# Nanobody substitutions at a helix and loop site of a DUF6751 family protein

An aromatic phenylalanine on a short helix distinguishes the site studied here, which continues into the loops on either side. The target is a DUF6751 family protein from Negativibacillus massiliensis, possibly a single domain of it, and the binder is a 112-residue nanobody. All structures and binding effects described here are computed, not measured.

Target sequence: MLGANRTITIFNRYIDADRKERWAGTVIKGVSWQYSHAAQTGKEGMQTSETCTIRIPVGADTQGKAFVSRRFFLQNQIGMWTVSPKDKIVLGEIWSAPDDDTLPTWLEKNCDAVITINAVSDNRGNFQGTFLGKLLPHIRIGGF

Starting binder sequence: EVQLVESGGGLVQAGGSLRLSCVASGITGGLKVVAWYRQPPGNERDWVATITPRETDYADSVKGRFTVSRDNAKNTLYLQMNSLEPEDTATYYCWDPKRDIWGQGTLVTVSS

Numbering is sequential along each chain and follows no antibody scheme. Initially, the binder's framework residues Tyr37 and Trp102 and its CDR3 residue Trp95 surround target Phe72. Tyr37 also hydrogen-bonds to target Gln75, while framework Trp47 lies against Gln75 and Asn76. The binder's CDR2 gathers around target Ile78, and its CDR3 reaches target Ala66, Val68 and Met80. Each variant is built on, and compared with, the current lead, the best design up to that point.

## 1. Positions 35, 54 and 57

For predicted binding, changing alanine 35 to proline, arginine 54 to lysine and aspartate 57 to tyrosine is harmful. Of these binder residues, only Asp57 in CDR2 has a steady contact, with target Ile78, and the variant cannot be placed reliably. Tyrosine may crowd that contact, or proline may distort the strand at the end of CDR1. The starting design remains the lead.

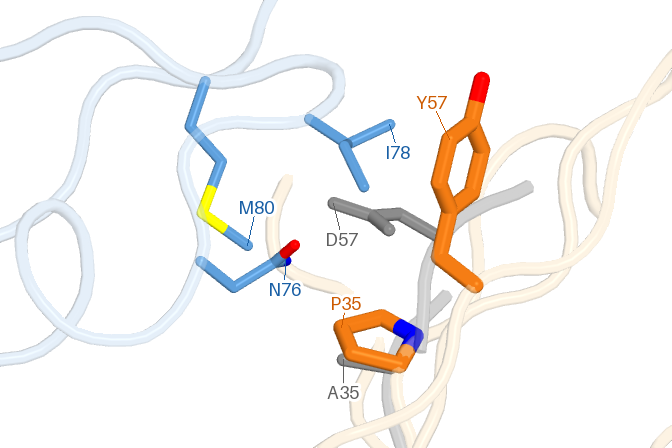
Aspartate 57 to tyrosine and alanine 35 to proline, with target Asn76, Ile78 and Met80; old side chains are gray, new ones orange and target residues blue. The close-ups each come from a single predicted structure, whose polar contacts are dashed; a bond that most other predictions lack is treated as absent in the text.

## 2. Position 98

The predicted verdict on lysine 98 to asparagine is much improved binding. In CDR3, Lys98 only grazes target Ala66, whereas Asn98 settles against it, and binder Trp95 gains a contact with target Met80. A short, neutral amide plausibly fits this loop better than a long, charged chain, particularly with target Lys65 nearby. This variant becomes the current lead.

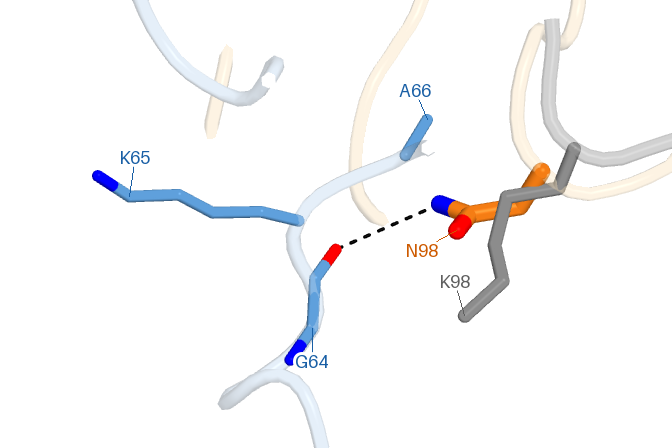
Lysine 98 to asparagine, with target Gly64, Lys65 and Ala66.

## 3. Positions 33, 97 and 98

Changing valine 33 to serine, proline 97 to asparagine and asparagine 98 to isoleucine greatly weakens predicted binding. In the lead, Val33 of CDR1 rests on target Gly79, Pro97 on Ala66 and Met80, and Asn98 on Ala66. No dependable complex emerges for the variant. Making two nonpolar contacts polar could be responsible, as could losing Asn98.

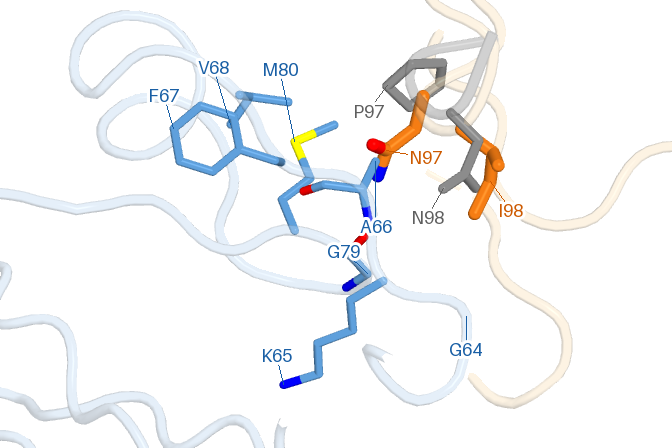
Proline 97 to asparagine and asparagine 98 to isoleucine, laid onto the earlier pose beside target Ala66, Val68 and Met80.

## 4. Positions 50, 52 and 97

Threonine 50 to glutamine, threonine 52 to serine and proline 97 to arginine leave the binder's modelled hold far looser. In the lead's CDR2, Thr50 hydrogen-bonds to target Asn76, and both threonines touch Ile78. The variant's placement is uncertain. Glutamine may overshoot Asn76, serine lacks threonine's methyl group, and arginine brings charge to the nonpolar Ala66 and Met80.

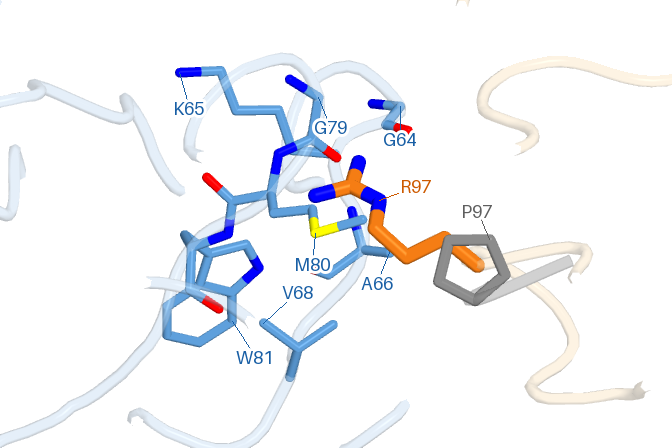
Proline 97 to arginine, laid onto the earlier pose beside target Ala66, Val68 and Met80.

## 5. Positions 34, 52 and 100

Valine 34 to methionine, threonine 52 to phenylalanine and aspartate 100 to lysine together strongly disfavor predicted binding. Binder Val34 in CDR1 and Asp100 in CDR3 have no lasting target contact, while Thr52 meets target Ile78. The variant adopts no well-defined position. The ring at 52 may fit poorly in this context, although the charge reversal at 100 could also matter.

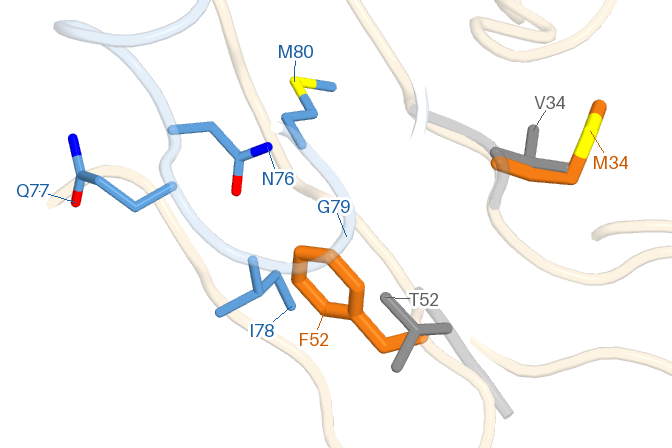
Threonine 52 to phenylalanine and valine 34 to methionine, laid onto the earlier pose beside target Ile78, Gly79 and Met80.

## 6. Position 52

Against the target, threonine 52 to tyrosine makes for a much worse binder in the prediction. The lead's contact between Thr52 and target Ile78 gives way to an unresolved complex. As the only substitution, tyrosine accounts for the loss, perhaps because the CDR2 loop as it stands cannot seat so large a ring.

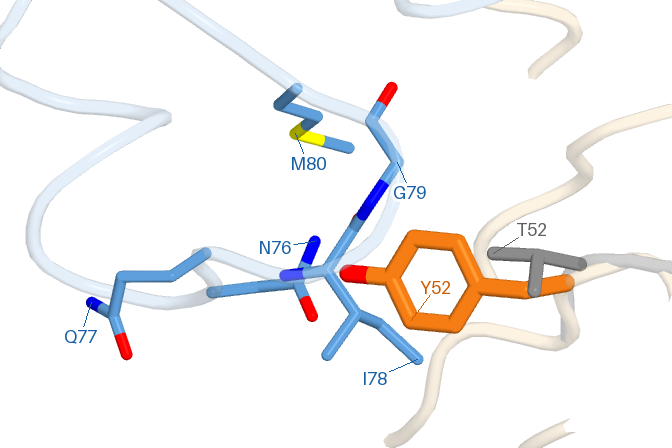
Threonine 52 to tyrosine, laid onto the earlier pose beside target Gln77, Ile78 and Gly79.

## 7. Positions 95, 97 and 98

Changing tryptophan 95 to valine, proline 97 to isoleucine and asparagine 98 to phenylalanine is predicted to be very harmful. The lead's Trp95 spans target Val68, Phe72 and Met80, with Pro97 and Asn98 covering Ala66. The variant yields no trustworthy arrangement. Valine probably cannot fill the space of an indole ring, so keeping CDR3 hydrophobic appears insufficient without the matching shape.

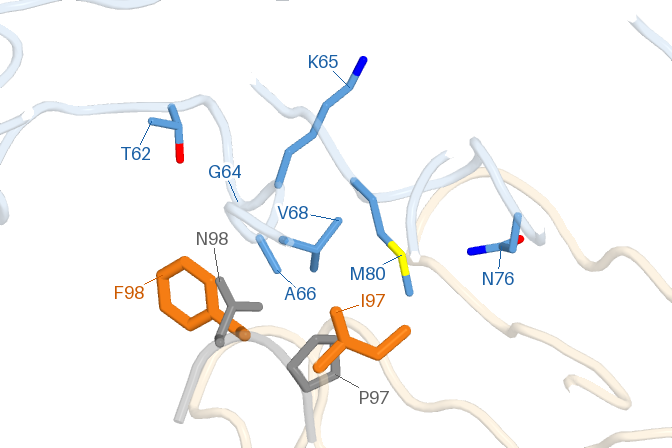
Asparagine 98 to phenylalanine and proline 97 to isoleucine, laid onto the earlier pose beside target Lys65, Ala66 and Met80.

## 8. Positions 55, 56 and 98

With glutamate 55 to aspartate, threonine 56 to arginine and asparagine 98 to tyrosine, the computed verdict is sharply worsened binding. In the lead's CDR2, Glu55 leans on target Ile78 and Thr56 brushes it, while Asn98 in CDR3 meets Ala66. Both loops change at once and the variant's docking is doubtful, so the contacts cannot single out a cause.

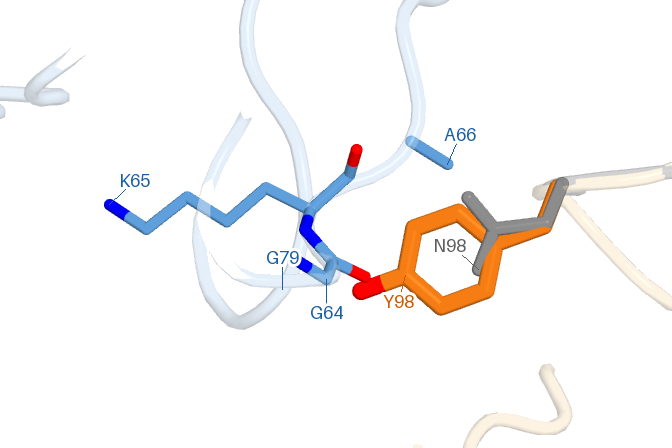
Asparagine 98 to tyrosine, laid onto the earlier pose beside target Gly64, Lys65 and Ala66.

## 9. Positions 33, 50 and 52

Valine 33 to histidine, threonine 50 to tyrosine and threonine 52 to isoleucine greatly weaken modelled binding. The original, compact side chains fit against target Asn76, Ile78 and Gly79, and no convincing complex forms with their replacements. Added bulk may hold the binder off this loop, and tyrosine is unlikely to reproduce the short reach of Thr50's hydrogen bond.

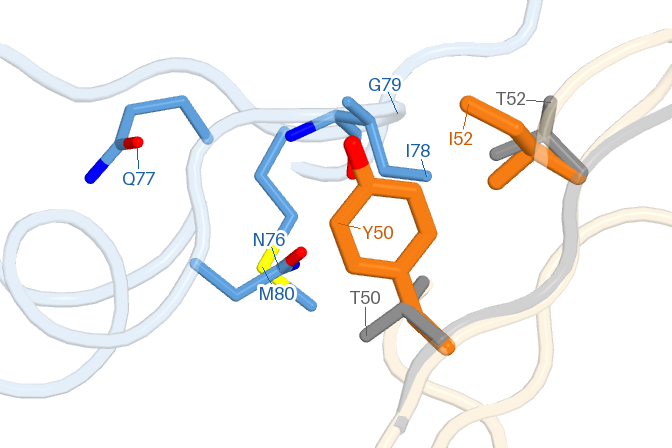
Threonine 50 to tyrosine and threonine 52 to isoleucine, laid onto the earlier pose beside target Asn76, Ile78 and Gly79.

## 10. Positions 52, 57 and 97

Threonine 52 to serine, aspartate 57 to asparagine and proline 97 to leucine leave the predicted hold much looser. In the lead, the first two positions touch target Ile78 and Pro97 touches Ala66 and Met80, but the variant's contacts cannot be assigned. The CDR2 changes are chemically mild, which casts suspicion, without proof, on the loss of proline's backbone constraint.

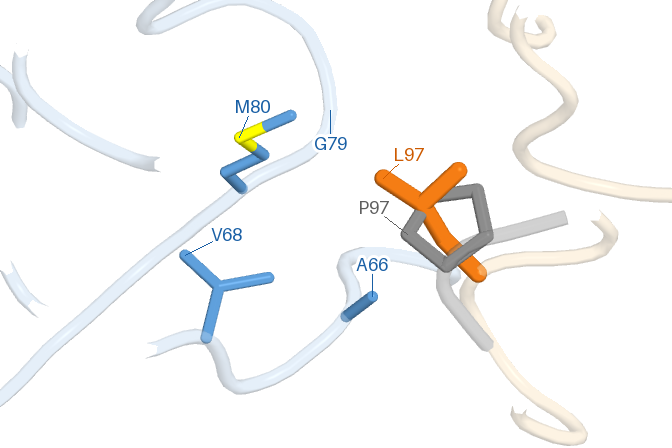
Proline 97 to leucine, with target Ala66, Val68 and Met80.

## 11. Positions 50, 55 and 56

Within CDR2, threonine 50 to valine, glutamate 55 to tyrosine and threonine 56 to aspartate heavily disfavor predicted binding. All three original residues border target Ile78, and the variant finds no secure placement. Valine keeps threonine's shape but lacks its hydroxyl, so a lost hydrogen bond to target Asn76 is one plausible contributor.

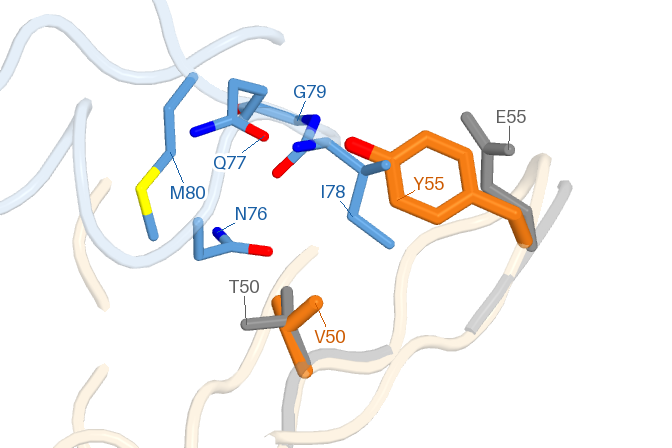
Glutamate 55 to tyrosine and threonine 50 to valine, laid onto the earlier pose beside target Asn76 and Ile78.

## 12. Positions 50, 57 and 95

Threonine 50 to glycine, aspartate 57 to glutamate and tryptophan 95 to phenylalanine make for a far poorer predicted binder. Glycine removes the side chain that meets target Asn76 and Ile78, glutamate lengthens another beside Ile78, and phenylalanine offers less surface to Val68, Phe72 and Met80. The complex is ill defined, possibly because both patches suffer together.

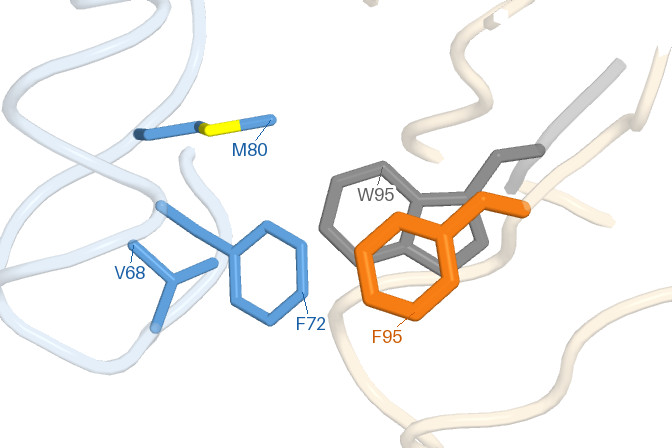
Tryptophan 95 to phenylalanine, with target Val68, Phe72 and Met80.

## 13. Positions 52, 53 and 100

For predicted binding, threonine 52 to tyrosine, proline 53 to arginine and aspartate 100 to glutamate are beneficial. Position 52 trades target Ile78 for Lys65 and Gly79, and Tyr52 hydrogen-bonds to the backbone of Gln63. Arg53 bonds to that backbone too, where Pro53 had no steady contact, and Glu100 now just reaches target Arg124. Binder Lys32 gains target Gly64, while binder Glu55, Trp95 and Pro97 lose Ile78, Val68 and Met80, respectively.

Tyr52 alone was strongly unfavorable in variant 6, so its effect depends on the accompanying substitutions. Removing the adjacent proline may let CDR2 redirect the ring, though a role for Glu100 is not excluded. All three substitutions pass into the new lead.

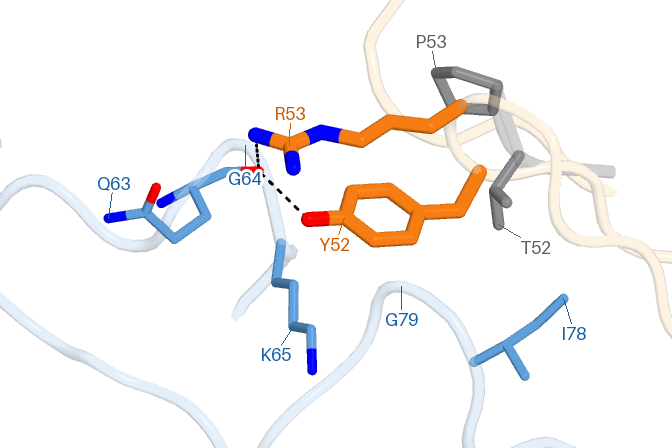
Threonine 52 to tyrosine and proline 53 to arginine, with target Gln63, Lys65, Ile78 and Gly79.

## 14. Positions 33, 95 and 97

For valine 33 to tyrosine, tryptophan 95 to tyrosine and proline 97 to tryptophan, the predicted verdict is much worsened binding. The lead sets Val33 against target Gly79, Trp95 against Phe72 and Met80, and Pro97 against Ala66. The variant cannot be positioned with confidence. Large rings may clash where the binder closely approaches glycine and alanine, while position 95 loses nonpolar area.

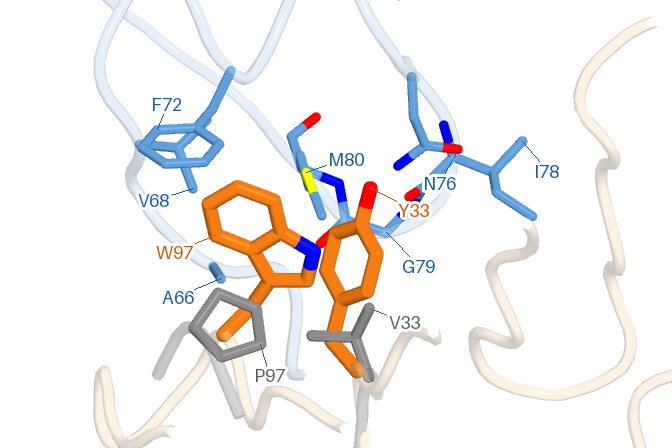
Valine 33 to tyrosine and proline 97 to tryptophan, laid onto the earlier pose beside target Ala66, Gly79 and Met80.

## 15. Positions 32, 34 and 57

Lysine 32 to leucine, valine 34 to methionine and aspartate 57 to asparagine strengthen predicted binding. Asn57 keeps the contact with target Ile78 and adds a hydrogen bond to Asn76, and binder Tyr52 now reaches Ile78 as well. In CDR1, Leu32 gives up lysine's contact with target Gly64, and position 34 still has no steady partner.

A neutral amide that can both donate and accept hydrogen bonds plausibly suits this spot, but its contribution is not isolated. Asn57 and Met34 also appear in the unfavorable variants 10 and 5, respectively, so neither guarantees a gain. This variant becomes the current lead.

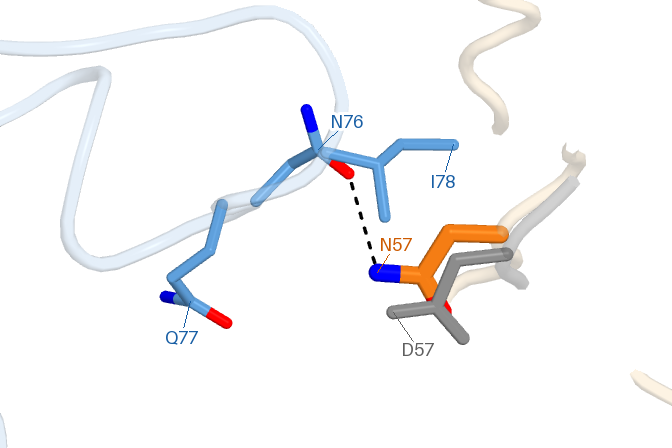
Aspartate 57 to asparagine, with target Asn76, Gln77 and Ile78.

## 16. Positions 31, 50 and 97

Leucine 31 to tyrosine, threonine 50 to arginine and proline 97 to isoleucine leave the computed hold far looser. Leu31 in CDR1 only skims target Gly64, whereas Thr50 engages Asn76 and Ile78 and Pro97 rests on Ala66. No reliable complex results. Arginine may be too long for threonine's place, and proline's constraint is again lost. The lead is unchanged.

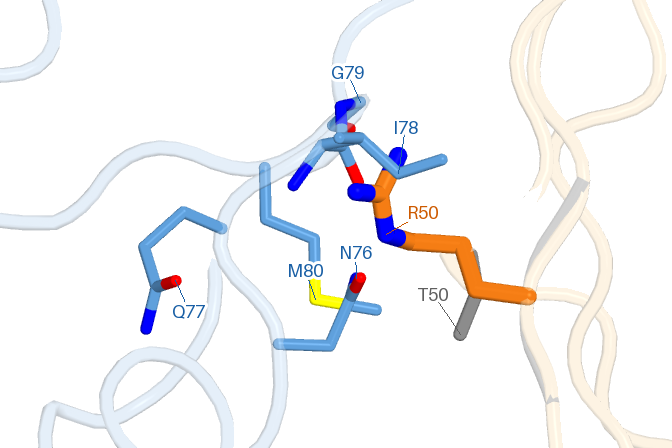
Threonine 50 to arginine, laid onto the earlier pose beside target Asn76, Ile78 and Gly79.

## The resulting design and what the site favors

The best design is variant 15, with a confidently modelled interface and predicted binding far better than at the start. It carries Leu32, Met34, Tyr52, Arg53, Asn57, Asn98 and Glu100.

Final binder sequence: EVQLVESGGGLVQAGGSLRLSCVASGITGGLLVMAWYRQPPGNERDWVATIYRRETNYADSVKGRFTVSRDNAKNTLYLQMNSLEPEDTATYYCWDPNREIWGQGTLVTVSS

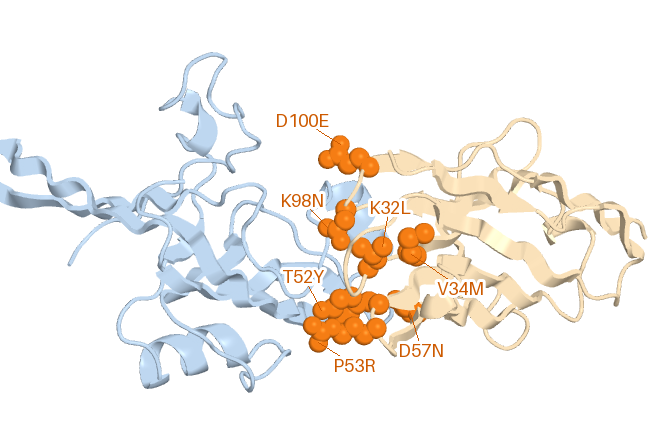
The whole final complex, with the target pale blue, the binder pale orange and side chains that differ from the start as orange spheres.

The predictions favor an aromatic cradle for the target helix. Binder Tyr37, Trp95 and Trp102 surround target Phe72, with Trp95 extending to Met80 and Trp47 covering Gln75 and Asn76. The framework residues are never varied, so their importance is inferred from contacts alone.

Along the target loops, the predictions favor compact side chains and well-placed hydrogen bonds. Binder Thr50 and Asn57 bond to target Asn76 while flanking Ile78, Val33 lies against Lys65 and Gly79, and Pro97 against Ala66. Asn98, the only gain traced to a single substitution, also meets Ala66 and in the final model bonds to the backbone of Gly64. The longer Tyr52 and Arg53 reach the backbone of target Gln63.

The predictions argue against introducing Tyr52 on its own, placing bulky hydrophobic residues at binder position 98, shrinking Trp95, or replacing Val33, Thr50 or Pro97. Only the first of these is tested in isolation, and the others rest on variants with several substitutions.